Designing an antibody against ribosome-binding factor A

How does an antibody grip a surface that is already well served by water? The site considered here, on ribosome-binding factor A from the Bacteroidota/Chlorobiota group, mixes arginines with polar and nonpolar side chains across helices, strands and loops. Burying a charge costs hydration, which a partner must repay, while burying a nonpolar group pays off only if the shapes fit. Every structure and every effect on binding described below is computed, and none is measured.

The target sequence is: MSIRTERIAGEIMKALAAPLKRIAEELSAGFITVTEVRVSPDLQTARIYISVFGGRVTPTDVLAHIEEEEAGRLRAQVARSIQLRYAPQLRFYVDDSLDRAQRINALLDSVRPADEAEQGEGGATGEDDA

The starting heavy and light variable domains are: VH: DVQLQESGPSLVKPSQTLSLTCSVTGDSVTSNVWSWIRKFPGNRLEYMGYVDYDGDTYYNPSLKSRISITRDTSKNQYYLDLNSVTTEDTATYYCANLPLQYWGQGTLVTVSA VL: DIVLTQSPATLSVTPGNSVSLSCRASQSIDDMLHWYQQKSHESPRLLIKAASERMSGIPSRFSGSGSGTDFTLSINSVETEDFGMYFCQQVEDWPLTFGGGTKLEIK

Folding the sequences together gives this model.
Amino acid sequence: MSIRTERIAGEIMKALAAPLKRIAEELSAGFITVTEVRVSPDLQTARIYISVFGGRVTPTDVLAHIEEEEAGRLRAQVARSIQLRYAPQLRFYVDDSLDRAQRINALLDSVRPADEAEQGEGGATGEDDA
Amino acid sequence: DVQLQESGPSLVKPSQTLSLTCSVTGDSVTSNVWSWIRKFPGNRLEYMGYVDYDGDTYYNPSLKSRISITRDTSKNQYYLDLNSVTTEDTATYYCANLPLQYWGQGTLVTVSA
Amino acid sequence: DIVLTQSPATLSVTPGNSVSLSCRASQSIDDMLHWYQQKSHESPRLLIKAASERMSGIPSRFSGSGSGTDFTLSINSVETEDFGMYFCQQVEDWPLTFGGGTKLEIK
């Protein structure tokens, strides 16, 4: 979009890394990864897309917890990190694009010749099974 | 608290450059994103553009060949220049922050021969 | 550019009655819509952000609703201080655009 909104999006992504890691540990949610941040052109709203993988809770349950229990704290951390007088409101969404890519890769592997399938297939593509 | 005040001429002739100043108090001009908006006769609002923290500018495509927004950090002011005006540029001009929470009082600029 | 169409253009109301103002977007803007009030001889005032979030200091008789393309500003029990212009603004895509406004006037 604009260079300004891209800079703010990058700073938000950096600021959320540590708190989302803590939340993932507390919920036994495995890994929470921010895959995209979109800042509105008026700088009031940041849409944050997350991927959740490898844990005991669903991405939807993680999202609900963040919105119900963590949203205010996360906004405060972001506001301090990016030094904006009016920090954007954070809105969280589940990004299932990585899960779709994993399903497509699994389908492609299932039709490969056996010789090619003996090497390099494995868990390297199974990062996110939301 | 943040206060904004527009200043400049109230009458500009066609083909000239309309130049306005926004004076900012209660905040640094480098600490926010600062906008120009205008309201035409008949109550139509147009978002003209902004200058960001780094001094980079973003303009409404309808105006990009004629508009310039600049700032002076030592005076804590930012400016609007609108080139080659016509009577259709007659409007009340507002300065405001982004996200449009703090507005100046507005200044009417009439473009006529 | 995203076009916002406000209706009605003018709305006459007796104080104490309730009204609804419409804003319709030319394409989906999720809930990325703001509402402003502008009284005579004053600058615009942000009332509602993100379709439904009332700003601090705004009376509870103002409320916003909607998403996608259809949005409503509701004013319960209009007071004499509420008369003036109301504008919607989309903040989904650049350039930012405003609706044409609704004039709320005394009947």
């Amino acid at each position: 979009m604009s260079i300004r909104t891209e800079r703010i999006a990058g700073e938000i992504m950096k600021a959320l890394a540590a708190p989302l890691k803590r939340i993932a540990e507390e919920l036994s949610a495995g890994f929470i990864t921010v895959t995209e941040v979109r800042v509105s052109p008026d700088l009031q709203t940041a849409r944050i897309y997350i991927s959740v993988f490898g844990g005991r809770v669903t991405p939807t349950d993680v999202l609900a917890h963040i919105e119900e229990e963590e949203a205010g704290r996360l906004r405060a951390q972001v506001a301090r990190s990016i030094q904006l007088r009016y920090a954007p409101q954070l809105r969280f969404y589940v990004d299932d694009s990585l899960d779709r890519a994993q399903r497509i890769n699994a389908l492609l592997d299932s039709v490969r010749p056996a010789d090619e399938a003996e090497q390099g297939e494995g868990g390297a593509t199974g990062e996110d099974d939301a | 608290d943040v206060q904004l005040q527009e200043s400049g001429p109230s009458l500009v002739k066609p083909s000239q450059t309309l130049s306005l100043t926004c004076s900012v108090t209660g905040d640094s001009v480098t600490s926010n994103v600062w906008s120009w908006i205008r309201k035409f006769p008949g109550n139509r609002l147009e978002y003209m553009g902004y200058v960001d923290y780094d001094g980079d500018t973003y303009y409404n495509p309808s105006l990009k060949s004629r508009i310039s927004i600049t700032r002076d950090t030592s005076k804590n002011q930012y400016y609007l220049d609108l080139n080659s005006v016509t009577t259709e540029d007659t409007a009340t001009y507002y300065c405001a922050n982004l996200p449009l929470q703090y507005w100046g009082q507005g200044t009417l600029v009439t473009v006529s021969a | 550019d995203i076009v916002l169409t406000q209706s009605p253009a003018t709305l006459s109301v007796t104080p104490g009655n309730s009204v609804s103002l419409s804003c319709r977007a030319s394409q989906s803007i999720d809930d990325m819509l703001h509402w402003y009030q502008q009284k005579s001889h004053e600058s615009p005032r942000l009332l509602i952000k993100a379709a439904s979030e009332r700003m601090s200091g705004i009376p509870s008789r103002f409320s916003g609703s909607g998403s996608g393309t259809d949005f409503t500003l509701s004013i319960n029990s209009v007071e004499t201080e509420d008369f003036g212009m109301y504008f919607c603004q989309q903040v989904e895509d650049w350039p930012l655009t405003f609706g044409g406004g609704t004039k709320l006037e005394i009947k």

Residues are numbered sequentially along each chain, without an antibody numbering scheme. Antibody residues are marked heavy or light, and all others belong to the target. Each variant is built on the best design so far, the current lead, and compared with it.

In the starting model, heavy Asp27 pairs with Arg85, heavy Asp54 and Asp56 with Arg7, light Glu92 with Arg47, and light Asp31 and Glu53 with Arg91. The third complementarity-determining region (CDR3) of each chain meets the target loop running from Pro41 to Gln44.

What does heavy Val33Leu, in CDR1, do to the interface? It is predicted to be neutral. Valine rests against Leu43, and the longer leucine does the same without finding another partner. The extra carbon appears to be tolerated but to add little, so the starting design remains the current lead.

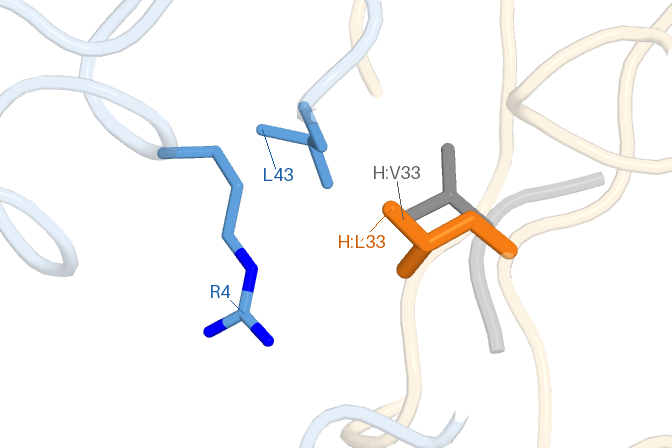
Heavy Val33Leu is shown near target Arg4 and Leu43, with the old side chain in gray, the new one in orange and target residues in blue. In every panel, a dashed line is a polar contact in that particular model; only those that persist from model to model count as bonds in the text.

How does an aromatic ring fare elsewhere in that loop, with heavy Gly26Phe? Predicted affinity is essentially unchanged. Neither glycine nor phenylalanine keeps a steady contact with the target, and a ring that finds no partner presumably has little to contribute. Glycine stays.

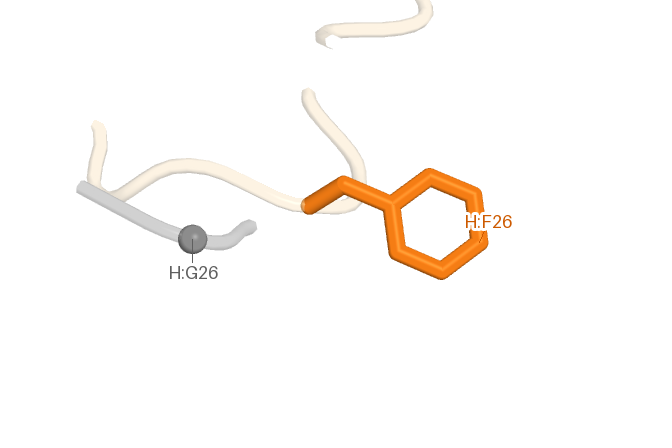
Heavy Gly26Phe is shown with no target residue close enough to be drawn.

What follows from heavy Tyr53Leu + light Asp31Trp? Predicted affinity decreases sharply. In the current lead, the CDR2 residue heavy Tyr53 lies against Arg4 and Leu84, while light Asp31 in CDR1 forms a salt bridge with Arg91. The variant cannot be placed reliably on the target, so its new contacts are unknown. Losing a broad ring, losing a charge pair or adding a bulky indole could each be responsible, and both replacements are discarded.

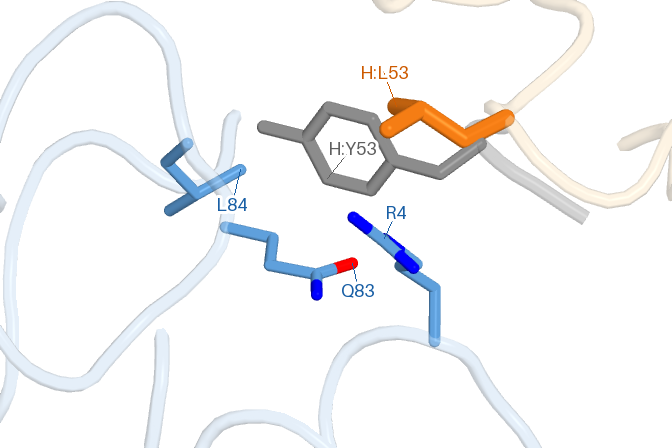
Heavy Tyr53Leu is shown with target Arg4, Gln83 and Leu84.

Does heavy Asn32Asp, in CDR1, alter binding? The predicted effect is neutral. Asparagine only grazes Arg85, and aspartate sits against it more fully but forms no salt bridge. Opposite charges can evidently be neighbors without a useful gain, and the current lead is unchanged.

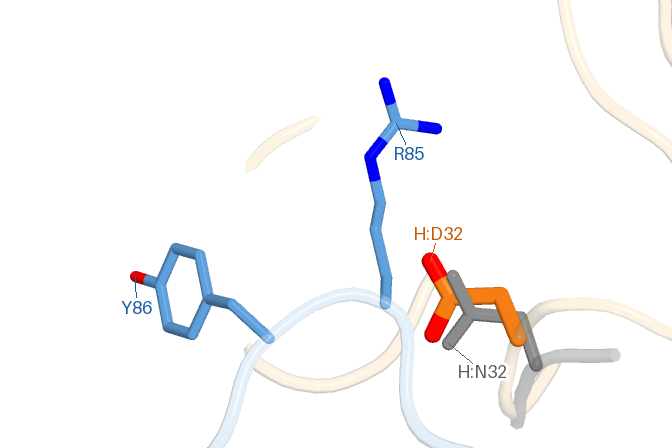
Heavy Asn32Asp is shown with target Arg85 and Tyr86.

What happens with heavy Tyr58Glu + light Val91Thr, in CDR2 and CDR3 respectively? The pair is expected to enhance affinity and becomes the current lead. Heavy Tyr58 lies against Ser2 and Arg4 and hydrogen-bonds to the Arg4 backbone, whereas glutamate merely brushes Ser2. Light Thr91 keeps the contact that valine makes with Asp42, now offering a hydroxyl beside that acidic residue.

The surroundings shift too. Heavy Asp56 gains a salt bridge with Arg4, heavy Tyr50 meets Leu43, and heavy Tyr53 leaves Arg4 and reaches Tyr86. The salt bridge from heavy Asp27 to Arg85 and the hydrogen bond from light His34 to Asp42 are lost. The benefit may come from this rearrangement, but neither replacement can be credited alone.

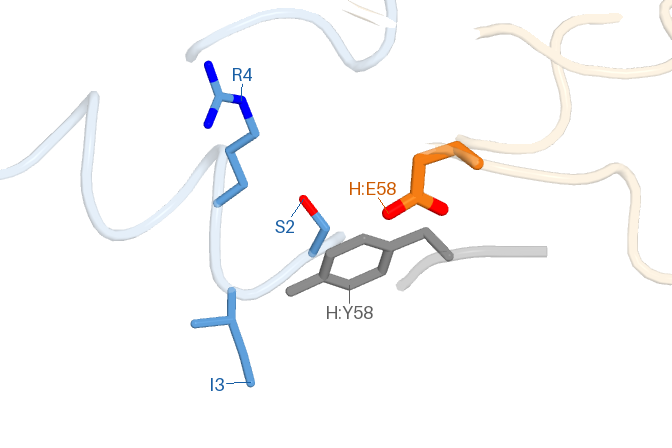
Heavy Tyr58Glu is shown with target Ser2, Ile3 and Arg4.

How does the new lead respond to heavy Ser31Asp, in CDR1? Predicted affinity stays about the same. Serine touches Tyr86 and hydrogen-bonds to it, while aspartate gives that up for a salt bridge with Arg85. Heavy Glu58 also gains a hydrogen bond to Ser2. The exchange of polar interactions seems roughly even, and serine is retained.

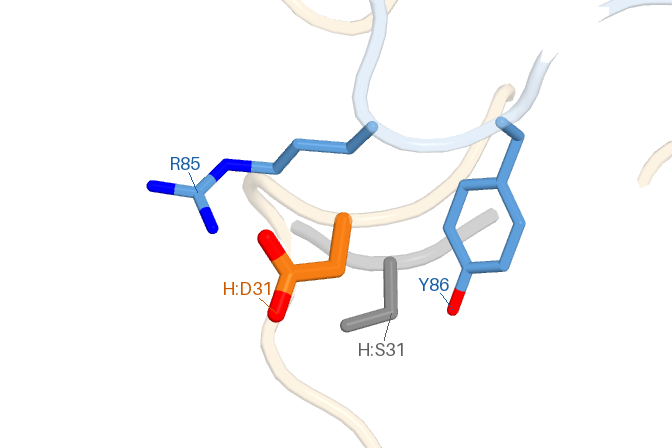
Heavy Ser31Asp is shown with target Arg85 and Tyr86.

What is the effect of heavy Pro99Gly, in CDR3? It is predicted to be strongly deleterious. Proline sits against Gln44, and with glycine no dependable binding arrangement emerges. Proline provides both a contact surface and a restrained backbone, so glycine probably costs this short loop its shape as well as its packing. Proline stays.

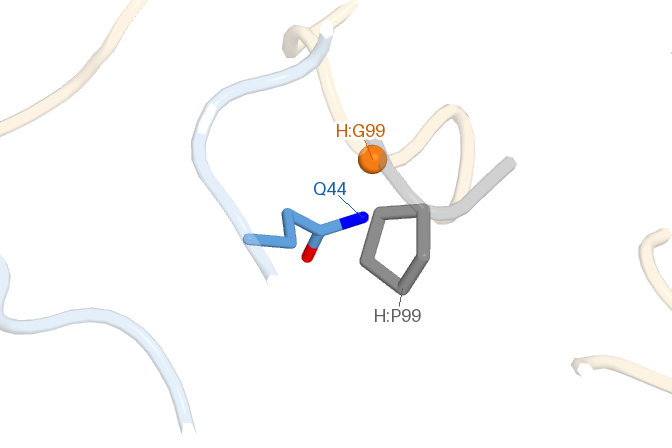
Heavy Pro99Gly is shown with target Gln44.

And what of heavy Asp52Ile, in CDR2? Predicted affinity increases, and this variant becomes the current lead. Aspartate forms a salt bridge with Arg4 and touches Leu43, while isoleucine simply lies against Arg4. Arginine has a hydrocarbon stem and a flat face that can accept nonpolar neighbors. With heavy Asp56 available to pair with its charge, covering Arg4 may be worth more than burying another carboxylate in an already acidic loop.

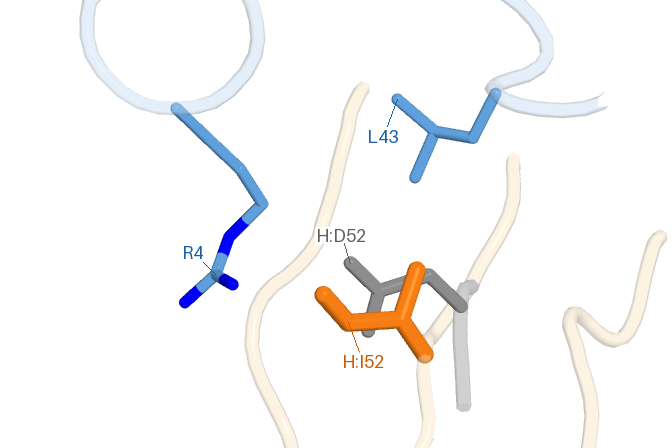
Heavy Asp52Ile is shown with target Arg4 and Leu43.

How do the CDR3 loops take heavy Leu98Ala + light Leu96Tyr? Together these are expected to reduce affinity greatly. In the current lead, heavy Leu98 contacts Asp42 and Gln44, and light Leu96 contacts Pro41 and Asp42. The modelled variant has no trustworthy position on the target. Alanine may leave a cavity and tyrosine may crowd the target loop, but their effects cannot be separated. Both leucines are kept.

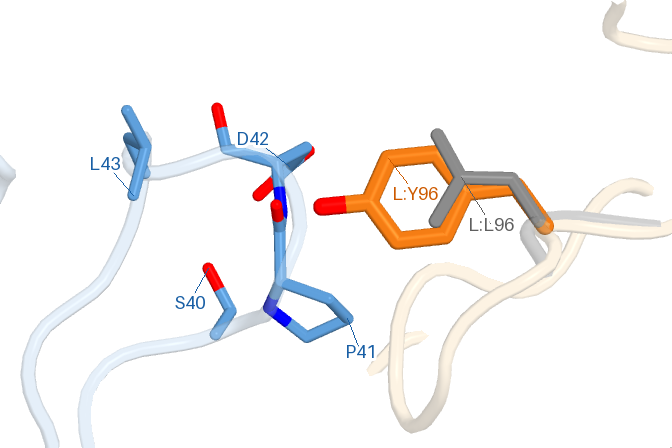
Light Leu96Tyr, with the variant laid onto the earlier design's pose, is shown with target Ser40, Pro41, Asp42 and Leu43.

What does light Met32Leu, in CDR1, change? It leaves predicted affinity much as it is. Both side chains rest on Thr45 in a target strand, although light Leu96 loses its contact with Pro41 in the variant. Either medium-sized nonpolar residue seems adequate here, and methionine is carried forward.

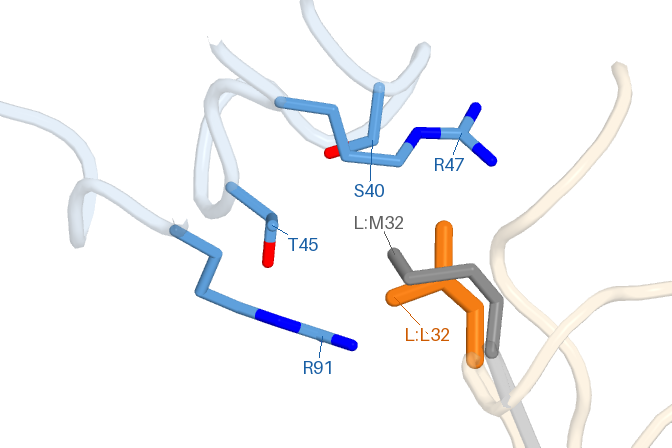
Light Met32Leu is shown with target Ser40, Thr45, Arg47 and Arg91.

What happens when a side chain is removed, with heavy Ser31Gly? The replacement is predicted to be neutral. Serine in the current lead touches Arg85, whereas glycine makes a hydrogen bond with it from backbone to backbone. Since serine, aspartate and glycine all perform similarly, this position appears to depend little on its side chain. The current lead stands.

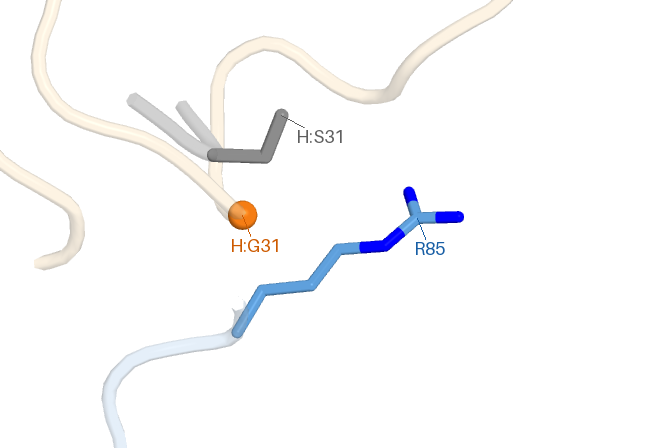
Heavy Ser31Gly is shown with target Arg85.

What comes of light Asp31Gln + light Glu53Tyr, in CDR1 and CDR2? Predicted affinity decreases. Light Asp31 pairs with Arg91, and light Glu53 by now only skims Gln89. Neither new residue holds a steady contact, and light Lys49 loses its hydrogen bond to Gln89. The missing salt bridge is a plausible cause, though the variant also removes a second negative charge facing a basic surface. Neither replacement is kept.

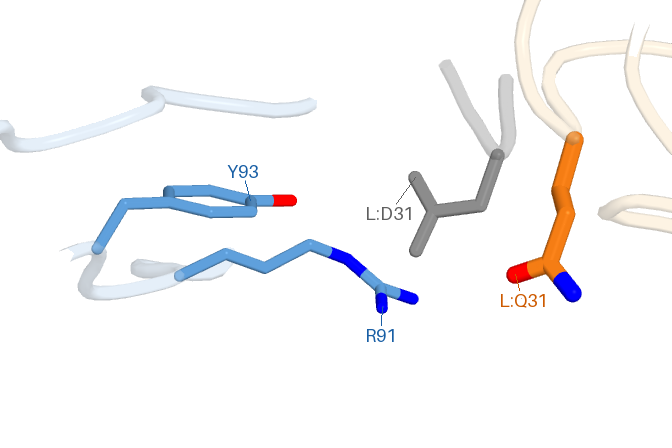
Light Asp31Gln is shown with target Arg91 and Tyr93.

How does light Trp94Glu, in CDR3, compare? It is predicted to be deleterious. Both residues contact Pro41, and heavy Ile52 even gains a contact with Leu43, so the list of partners does not explain the loss. The chemistry suggests a reason: an indole offers proline a broad nonpolar face, while a carboxylate receives nothing from it in return for shedding water. Tryptophan stays.

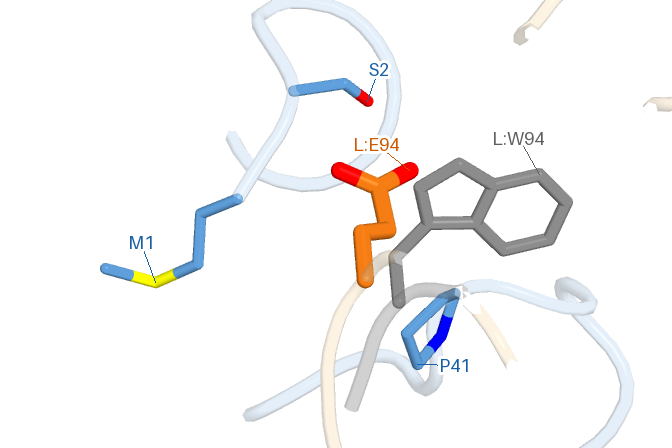
Light Trp94Glu is shown with target Met1, Ser2 and Pro41.

What results from light Asp31Ser + light Glu92Gln, in CDR1 and CDR3? A large drop in affinity is predicted. Light Asp31 pairs with Arg91, which serine does not steadily reach. Light Glu92 forms salt bridges with Arg38 and Arg47, while glutamine keeps only a hydrogen bond to Arg47. Similar shape apparently does not make up for lost charge along these arginines, although the share of each replacement is unknown. The current lead keeps both acids.

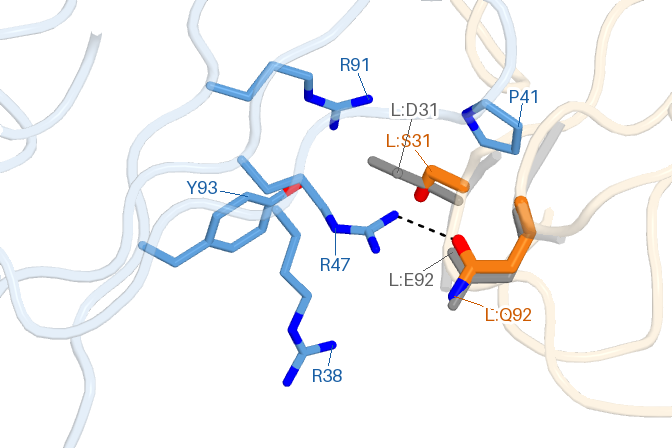
Light Glu92Gln + light Asp31Ser are shown with target Arg38, Pro41, Arg47, Arg91 and Tyr93.

What does heavy Val33Glu do in CDR1? It is expected to enhance affinity and is adopted. In the current lead, valine makes only glancing contact with Leu43 and Gln44. Glutamate lies along Leu84 and hydrogen-bonds to the backbone of Arg85. Heavy Asp27 regains its salt bridge with Arg85, heavy Asn32 settles against that arginine, and heavy Asp54 pairs with Arg7. Contacts from heavy Leu98 to Gln44 and from light Lys49 to Gln89 are lost. Leucine at this position is neutral in the starting design, which suggests that the polar tip matters more than added bulk, though the backgrounds differ.

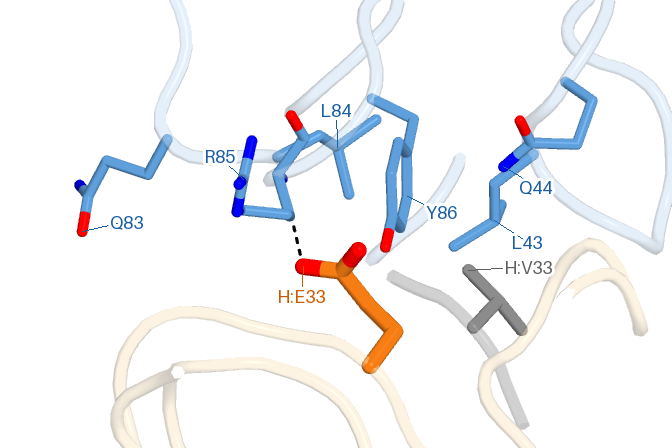
Heavy Val33Glu is shown with target Leu43, Gln44, Gln83, Leu84, Arg85 and Tyr86.

The best design overall carries heavy Val33Glu + heavy Asp52Ile + heavy Tyr58Glu + light Val91Thr. Its predicted affinity is far higher than that of the starting design, although the modelled interface is only moderately certain.

Its sequences are: VH: DVQLQESGPSLVKPSQTLSLTCSVTGDSVTSNEWSWIRKFPGNRLEYMGYVIYDGDTEYNPSLKSRISITRDTSKNQYYLDLNSVTTEDTATYYCANLPLQYWGQGTLVTVSA VL: DIVLTQSPATLSVTPGNSVSLSCRASQSIDDMLHWYQQKSHESPRLLIKAASERMSGIPSRFSGSGSGTDFTLSINSVETEDFGMYFCQQTEDWPLTFGGGTKLEIK

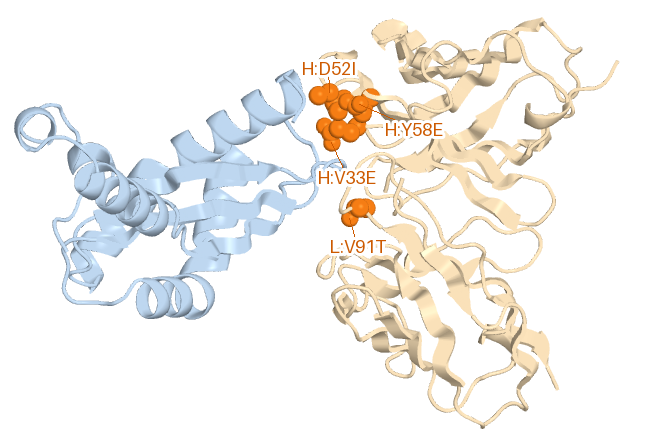
The whole final complex is shown with the target in pale blue, the antibody in pale orange and the side chains that differ from the start as orange spheres.

For this target, the predictions favor a close-fitting, largely nonpolar center bordered by acids. The loop from Pro41 to Gln44 is held by heavy Tyr50, Leu98 and Pro99 and by light Thr91, Trp94 and Leu96. Around it, carboxylates meet arginines: light Asp31 with Arg91, light Asp30 and Glu92 with Arg47, heavy Asp27 with Arg85, heavy Asp54 with Arg7 and heavy Asp56 with Arg4. Heavy position 52 favors isoleucine over aspartate against Arg4, and heavy position 33 favors a glutamate that reaches the Arg85 backbone, with heavy Tyr53 covering Gln83 and Leu84. Heavy Glu58 and light Thr91 are supported only as a pair.

The predictions argue against glycine at heavy 99, an acid at light 94 and resizing the two CDR3 leucines together. They also disfavor neutralizing the light-chain acids: every variant lacking light Asp31 fares worse, though each carries a second replacement. Heavy positions 26, 31 and 32 and light position 32 tolerate the changes tried but gain nothing from them. Even on this arginine-rich surface, the value of an acid appears to depend on exactly what it can reach.